User: My target is a nitric oxide dioxygenase from Bacteroidota, possibly just one domain of it, and I have a 65-residue minibinder.

Target sequence: MPITFISGGVGVTPLISMLQSLSFDKPSQPLTWVHPCRNQTVHAFKEDVKSMAENNPDLSQHIFYDALTEKDEKDGVLQGPLDLNKIEAFPKESQYYICGPAGFIAQQHKELIAKGVPGDAISFEEFGPQLLNLN

Starting binder: NLSENEILRIIFKYLMKRTRDTFKELFEEIEEDDDDDDEERYFEKLRELYKEDVKDFKRLKRILQ

Predicted complex (target, then binder):
């Protein structure tokens, strides 16, 4: 069964740990990493996921920057905010694990339901507002 | 018997709770200190917690299987 991770904020650490462990244990399992952030300087674990994807052809990543540069676009980064409609070959049957603020989760849940994902295939964990302006 | 998806959901919920607790503590420390290195401390904590999460994922998956 394919698994898709949608990571926002500090909740990125449980999700990347799951990604790393699954890609190591089941390299043929389709995995998708979706990560929106402000720009390159706050892109947590950028090189870790790049390395995992280089070693696992069934791992796809879709990165969105709010402040996108021409270099970022050449590197394949998409213009934020996160828009699931910009993801080519969207997984039809997948389990979803989502972290982020309540509004982010609500938006992504709505879009996934509209795309025909069953509600019981979607798992969420809310992370409250951060005191730091790093998001 | 728990399915693989049920196991993953349990682990996700557990690790996320620790993440919330850890960053609540860090943000309280940052407020008290008012230090210029807040961004560096944030990313250091992300890296540290990632390492712990990988260990705990493996341990919990083995226990719950």
């Amino acid at each position: 069964m394919p698994i898709t991770f949608i990571s926002g904020g500090v909740g990125v650490t449980p999700l990347i740990s799951m990604l790393q462990s699954l890609s190591f244990d089941k390299p043929s399992q389709p995995l998708t990493w979706v990560h929106p952030c402000r720009n390159q300087t706050v892109h947590a674990f950028k090189e870790d996921v790049k390395s995992m994807a280089e070693n696992n052809p069934d791992l796809s990543q879709h990165i969105f920057y709010d402040a996108l540069t021409e270099k970022d676009e050449k590197d394949g980064v998409l213009q934020g905010p996160l828009d699931l409609n910009k993801i080519e070959a969207f997984p039809k049957e997948s389990q979803y694990y989502i972290c982020g603020p309540a509004g982010f989760i609500a938006q992504q849940h709505k879009e996934l339901i509209a795309k025909g994902v069953p509600g019981d295939a979607i798992s969420f964990e809310e992370f409250g507002p951060q005191l730091l302006n790093l998001n | 018997n728990l399915s693989e998806n049920e196991i993953l959901r349990i682990i996700f919920k557990y690790l996320m709770k620790r993440t919330r607790d850890t960053f609540k503590e860090l943000f309280e420390e940052i407020e008290e200190d008012d230090d210029d290195d807040d961004e560096e401390r944030y990313f250091e904590k992300l890296r540290e917690l990632y390492k712990e999460d990988v260990k705990d994922f493996k341990r919990l998956k083995r226990i719950l299987q």

What is the site like?

Model: The binder lays two helices across a largely nonpolar surface. The first reaches target Pro14, Met18, Tyr97 and Glu125 and the loop from Phe127 onward; the second covers target Ser17, Gln20 and Phe45. All structures here are computed, and any gain, loss or lack of change in binding is a prediction, not a measurement. Each variant is compared with the reference, the best design so far.

User: What does T19A+D53L+V54I do?

Model: It scores above the starting design and becomes the reference. Binder Asp53 only grazed target Thr13 and Pro14, whereas leucine rests against both, plausibly suiting that uncharged patch better than a carboxylate. Binder Ile54 keeps target Ser17 and adds Gln20, while binder Ala19 keeps target Pro14 and trades Val10 for Phe127. No single substitution can be given the credit.

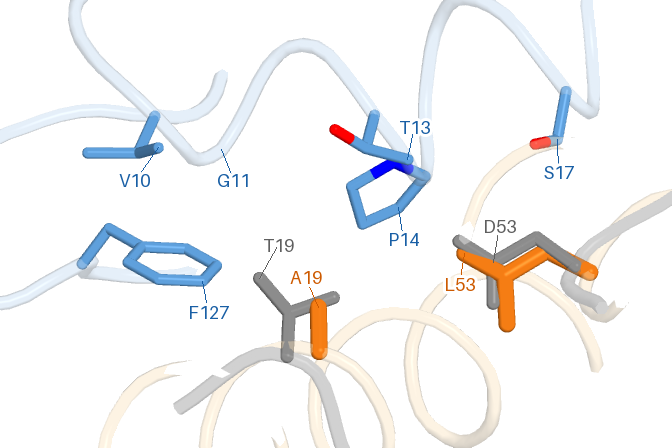
T19A and D53L near target Val10, Thr13, Pro14, Ser17 and Phe127, with old side chains gray, new ones orange and target residues blue. Each close-up shows one of several predicted models, with close polar atoms joined by dashes; the discussion ignores those that don't recur across predictions.

User: What about I54H+F57L?

Model: This scores below the reference. Binder His54 forms a hydrogen bond to target Gln20 in place of isoleucine's packing on Ser17 and Gln20. Binder Phe57 spanned target Met18, Ser21 and Leu22, but leucine retains only Ser21. The lost nonpolar cover may outweigh the new bond.

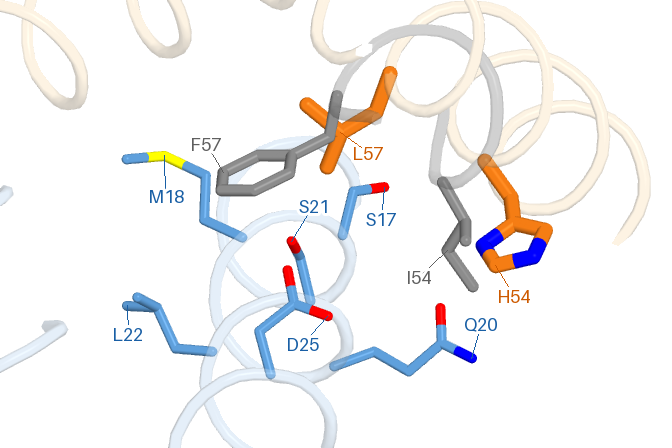
F57L and I54H beside target Ser17, Met18, Gln20, Ser21 and Leu22.

User: And L8A+L46F?

Model: The pair also scores below the reference. Binder Leu8 lightly brushed target Ile3, Met18, Leu22 and Tyr97, and alanine skims only Met18 and Tyr97. Binder Phe46 keeps target Phe45 and adds Val10, but binder Tyr42 loses Val10, so the larger ring may simply displace a neighbor.

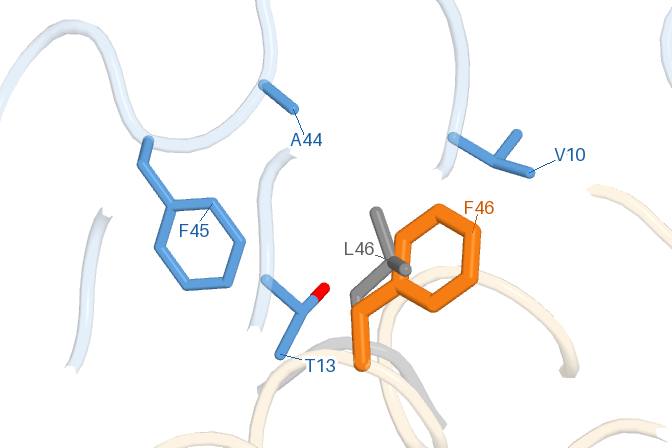
L46F with target Val10, Thr13, Ala44 and Phe45.

User: How does F43Y+L46E+L53N fare?

Model: It scores about level with the reference, which stays. Binder Tyr43 loses phenylalanine's contacts with target Val42 and Ala44. Binder Glu46 keeps target Phe45 and adds Thr13, and binder Asn53 exchanges target Thr13 and Pro14 for a hydrogen bond to Ser17. Polar groups seem tolerable here, though gains and losses may cancel.

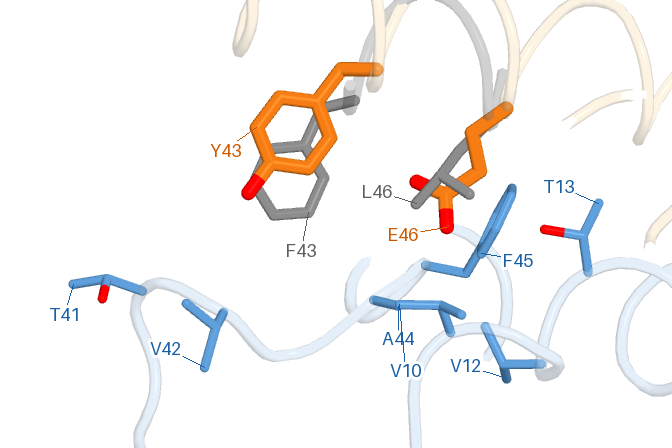
L46E and F43Y near target Thr13, Val42, Ala44 and Phe45.

User: What happens with R9E+F57L?

Model: The variant scores below the reference. Binder Arg9 lay against target Tyr97 and hydrogen-bonded to Gln95 and the Asp120 backbone. Glutamate, shorter and oppositely charged, replaces all that with a bond to target Ser123. Binder Leu57 reaches target Ser17, Met18 and Ser21 but misses Leu22. Either change could be responsible.

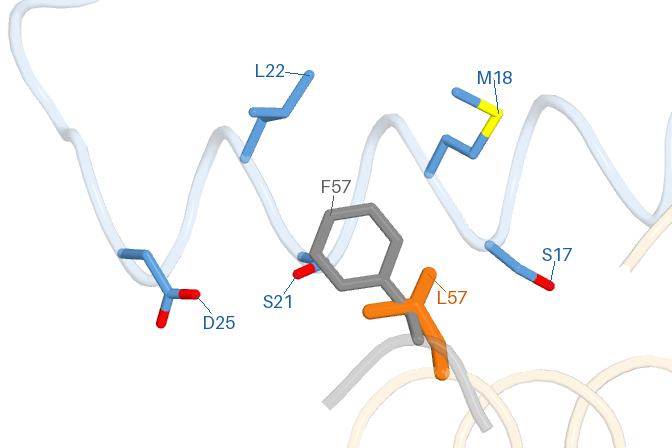
F57L among target Ser17, Met18, Ser21 and Leu22.

User: What is the result for L8R+Y42E?

Model: It lands below the reference. Binder Arg8 gains contact, lying against target Ile3, Met18 and Tyr97 and hydrogen-bonding to Tyr97. However, binder Tyr42 covered target Val10 and Leu134, and glutamate hardly reaches Val10. Both substitutions put charge beside nonpolar side chains, which may be costly.

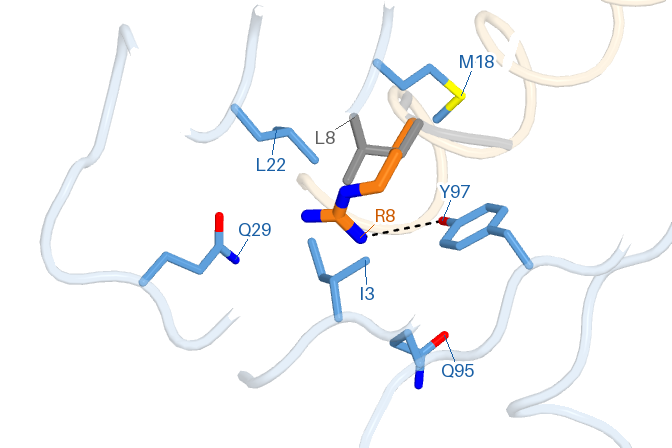
L8R near target Ile3, Met18, Leu22 and Tyr97.

User: And L8K+R47M?

Model: This one scores below the reference too. Binder Lys8 sits more firmly on target Ile3 and Leu22 than leucine did, but brings a charge. Binder Met47 keeps arginine's contact with target Phe45 and cannot make its salt bridge to Asp48, a plausible source of the drop.

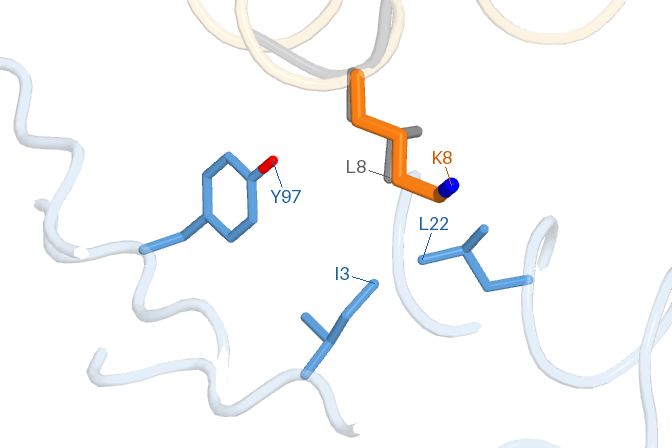
L8K beside target Ile3, Leu22 and Tyr97.

User: What about F12L+I54A?

Model: The score falls below the reference. Binder Phe12 nestled among target Leu15, Met18, Tyr97, Ser123, Phe124 and Glu125; leucine touches only Met18, Leu22 and Tyr97. Binder Ala54 loses target Gln20 and just grazes Ser17 and Ser21. Both smaller side chains probably leave space unfilled.

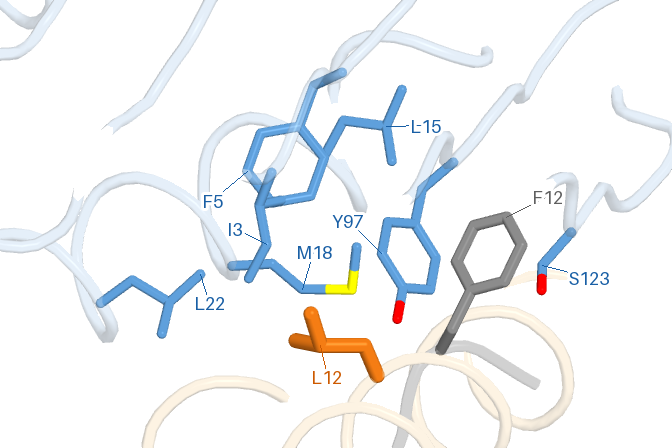
F12L with target Leu15, Met18, Leu22, Tyr97 and Ser123.

User: How about R9E+F57M?

Model: It scores below the reference. Binder Glu9 again gives up arginine's contacts for a bond to target Ser123, and binder Met57 holds target Met18 and Ser21 without reaching Leu22. New salt bridges, from binder Lys13 to target Glu125 and binder Lys61 to target Asp25, apparently do not compensate.

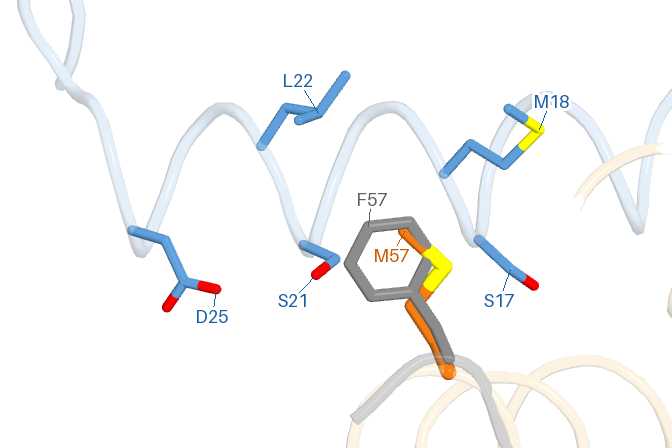
F57M beside target Met18, Ser21, Leu22 and Asp25.

User: What does R47Y+L53N give?

Model: A score below the reference. Binder Tyr47 stays on target Phe45, but the salt bridge to Asp48 becomes a hydrogen bond. Binder Asn53 leaves target Thr13 and Pro14 for Ser17. L53N also appeared in a level variant, which casts suspicion on losing the arginine, although asparagine makes no hydrogen bond to Ser17 this time.

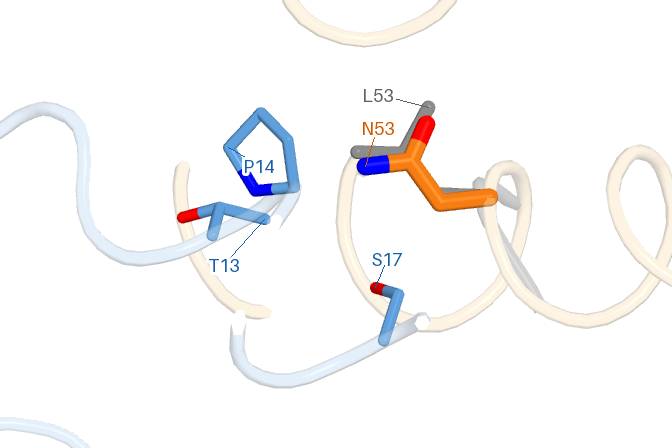
L53N near target Thr13, Pro14 and Ser17.

User: And L8M+F43L?

Model: Together they score below the reference. Binder Met8 settles on target Leu22 in place of leucine's light contacts, while binder Leu43 loses target Val42 and Ala44. Tyr43 lost those too in a level variant, so the contacts do not clearly explain this result.

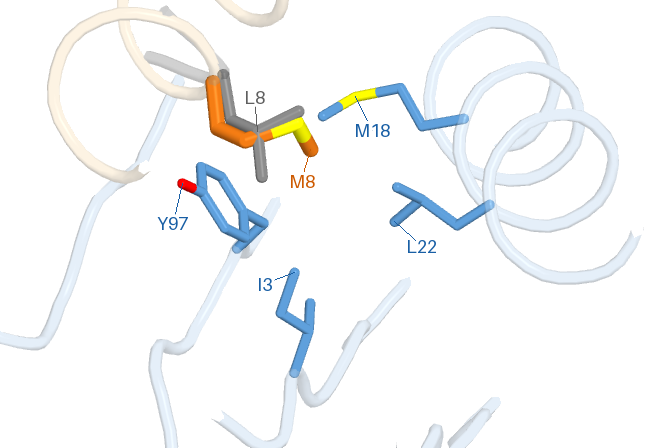
L8M among target Ile3, Met18, Leu22 and Tyr97.

User: What happens with M16S+R20K?

Model: This scores above the reference and replaces it. Binder Ser16 keeps methionine's contacts with target Glu125 and Phe127 but drops Pro14 and Cys99, and binder Phe12 now reaches Cys99. Binder Lys20 preserves arginine's salt bridge to target Glu125, hydrogen bond to the Glu126 backbone and contact with Phe127. Less bulk may let the helix settle better, though neither substitution is isolated.

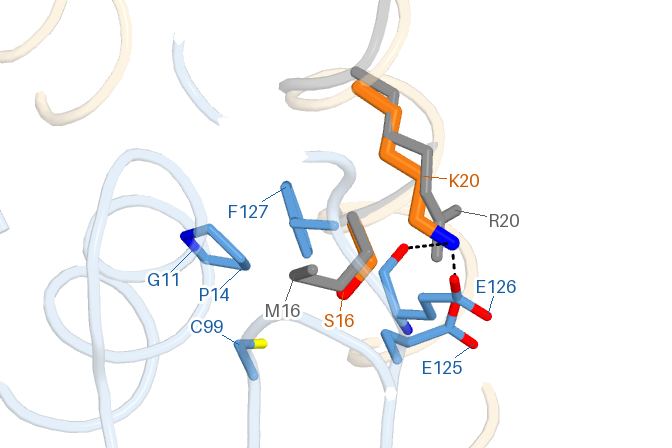
M16S and R20K with target Pro14, Cys99, Glu125, Glu126 and Phe127.

User: What about D38L+E39A?

Model: The score is essentially unchanged, so the reference stands. Binder position 38 shifts from target Leu132 to Leu134, while binder Ala39 gives up glutamate's contact with Leu134. One residue seems to take over from the other.

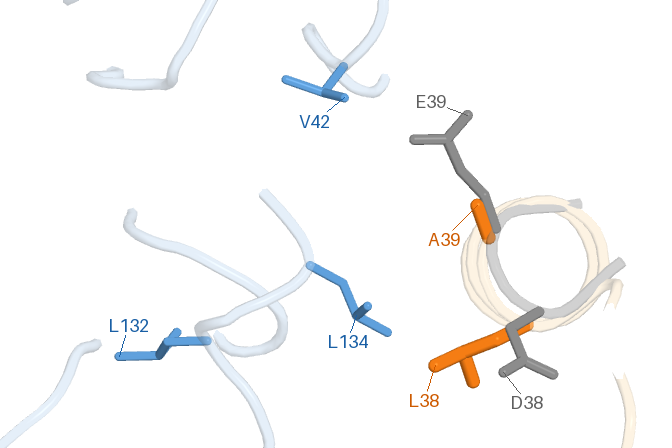
D38L and E39A near target Val42, Leu132 and Leu134.

User: And D38Y+L46Q?

Model: It scores above the reference and is carried forward. Binder Tyr38 rests on target Leu134, where aspartate touched Leu132, and binder Glu39 keeps its own contact. Binder Gln46 retains target Phe45 but loses Thr13. An aromatic ring plausibly suits this leucine-rich tail, but the glutamine may contribute as well.

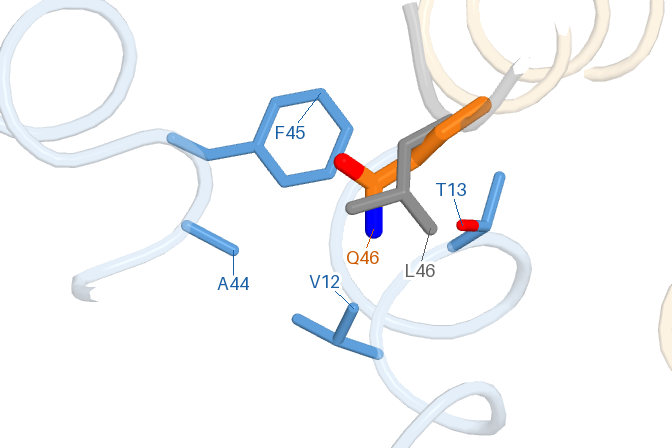
L46Q beside target Val12, Thr13, Ala44 and Phe45.

User: How does L8H+Y42K+Y50I fare?

Model: It scores far below the reference. Binder His8 only brushes target Leu22, which leucine packs against in the current reference. Binder Lys42 loses target Val10 and Leu134. Binder Ile50 keeps target Ile16, Ser17 and Phe45, but loses Gln20 and a backbone hydrogen bond with Ser17. Loosening several regions at once may explain the size of the drop.

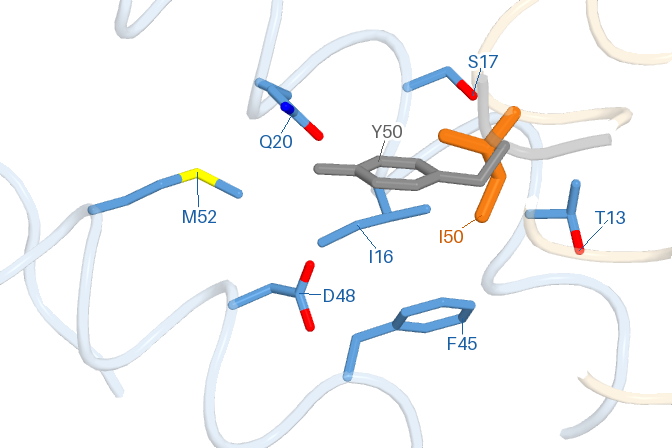
Y50I with target Ile16, Ser17, Gln20 and Phe45.

User: What about F27I+Y42N?

Model: That variant scores below the reference. Binder Phe27 lay on target Gln130 and Leu131, and binder Tyr42 on target Val10 and Leu134; neither replacement keeps a lasting contact. Binder Glu39 and Phe43 also lose target Leu134, suggesting that the rings help hold the target's tail.

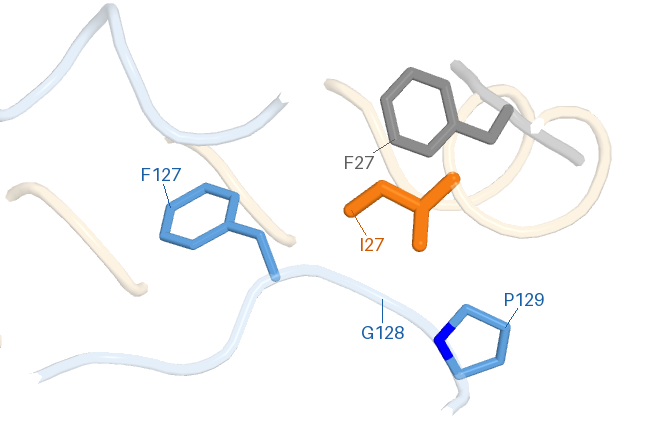
F27I near target Phe127, Gly128 and Pro129, with the old binder laid onto the new pose.

User: And L15A+F27P+F43L?

Model: The score drops far below the reference. Binder Ala15 sits on target Pro14, where leucine skimmed Pro14 and Met18. Binder Leu43 trades target Leu134 for Ala44, and binder Pro27 loses target Gln130 and Leu131. Proline lacks the backbone NH that a helix needs, so it may also distort the binder.

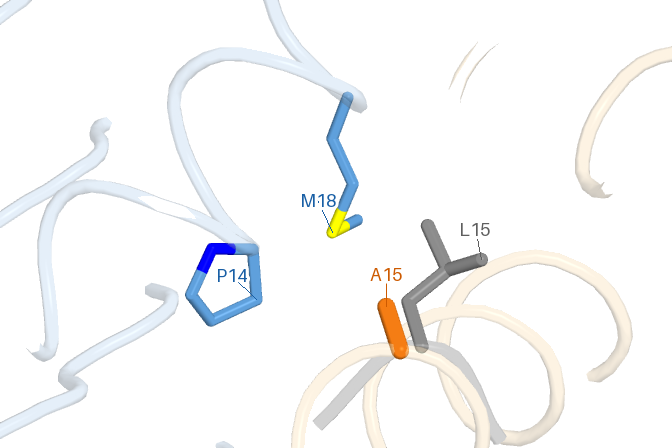
L15A beside target Pro14 and Met18.

User: Which design is best overall?

Model: The one carrying M16S+T19A+R20K+D38Y+L46Q+D53L+V54I. It scores far above the start, and its interface is predicted with confidence.

Final binder: NLSENEILRIIFKYLSKRAKDTFKELFEEIEEDDDDDYEERYFEKQRELYKELIKDFKRLKRILQ

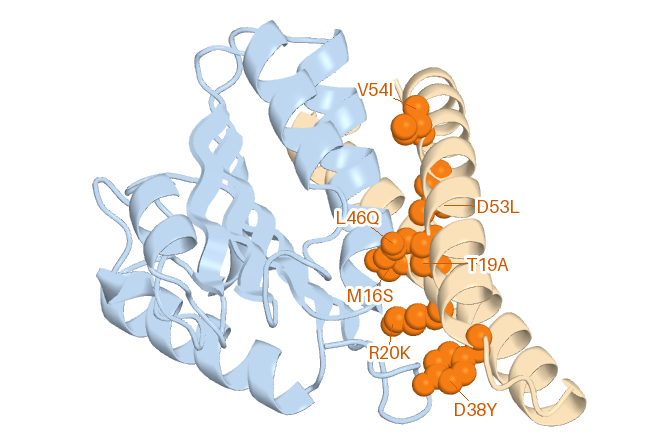
The whole final complex, with the target pale blue, the binder pale orange and side chains that differ from the start as orange spheres.

User: So what does this target want from a binder?

Model: Substitutions always came in groups, so individual preferences are inferences. The predictions favor aromatic rings at the main packing sites: binder Phe12 between target Met18 and Tyr97, binder Phe57 over target Met18 and Leu22, binder Tyr50 by target Gln20 and Phe45, and binder Phe27 and Tyr42 along the target's tail, possibly helped by Tyr38.

They also favor long, positive side chains: binder Arg9 toward target Gln95 and the Asp120 backbone, binder Lys20 at target Glu125, and binder Arg47 at target Asp48. Binder Leu53 and Ile54 suit the helix around target Pro14 and Ser17, small residues fit at binder positions 16 and 19, and position 46 accepts a polar one.

The predictions argue against shrinking the aromatic anchors, removing the charge at binder position 47, reversing it at position 9, or putting proline in the first helix. Every variant replacing binder Leu8 also scores lower, even when the new side chain makes more contact.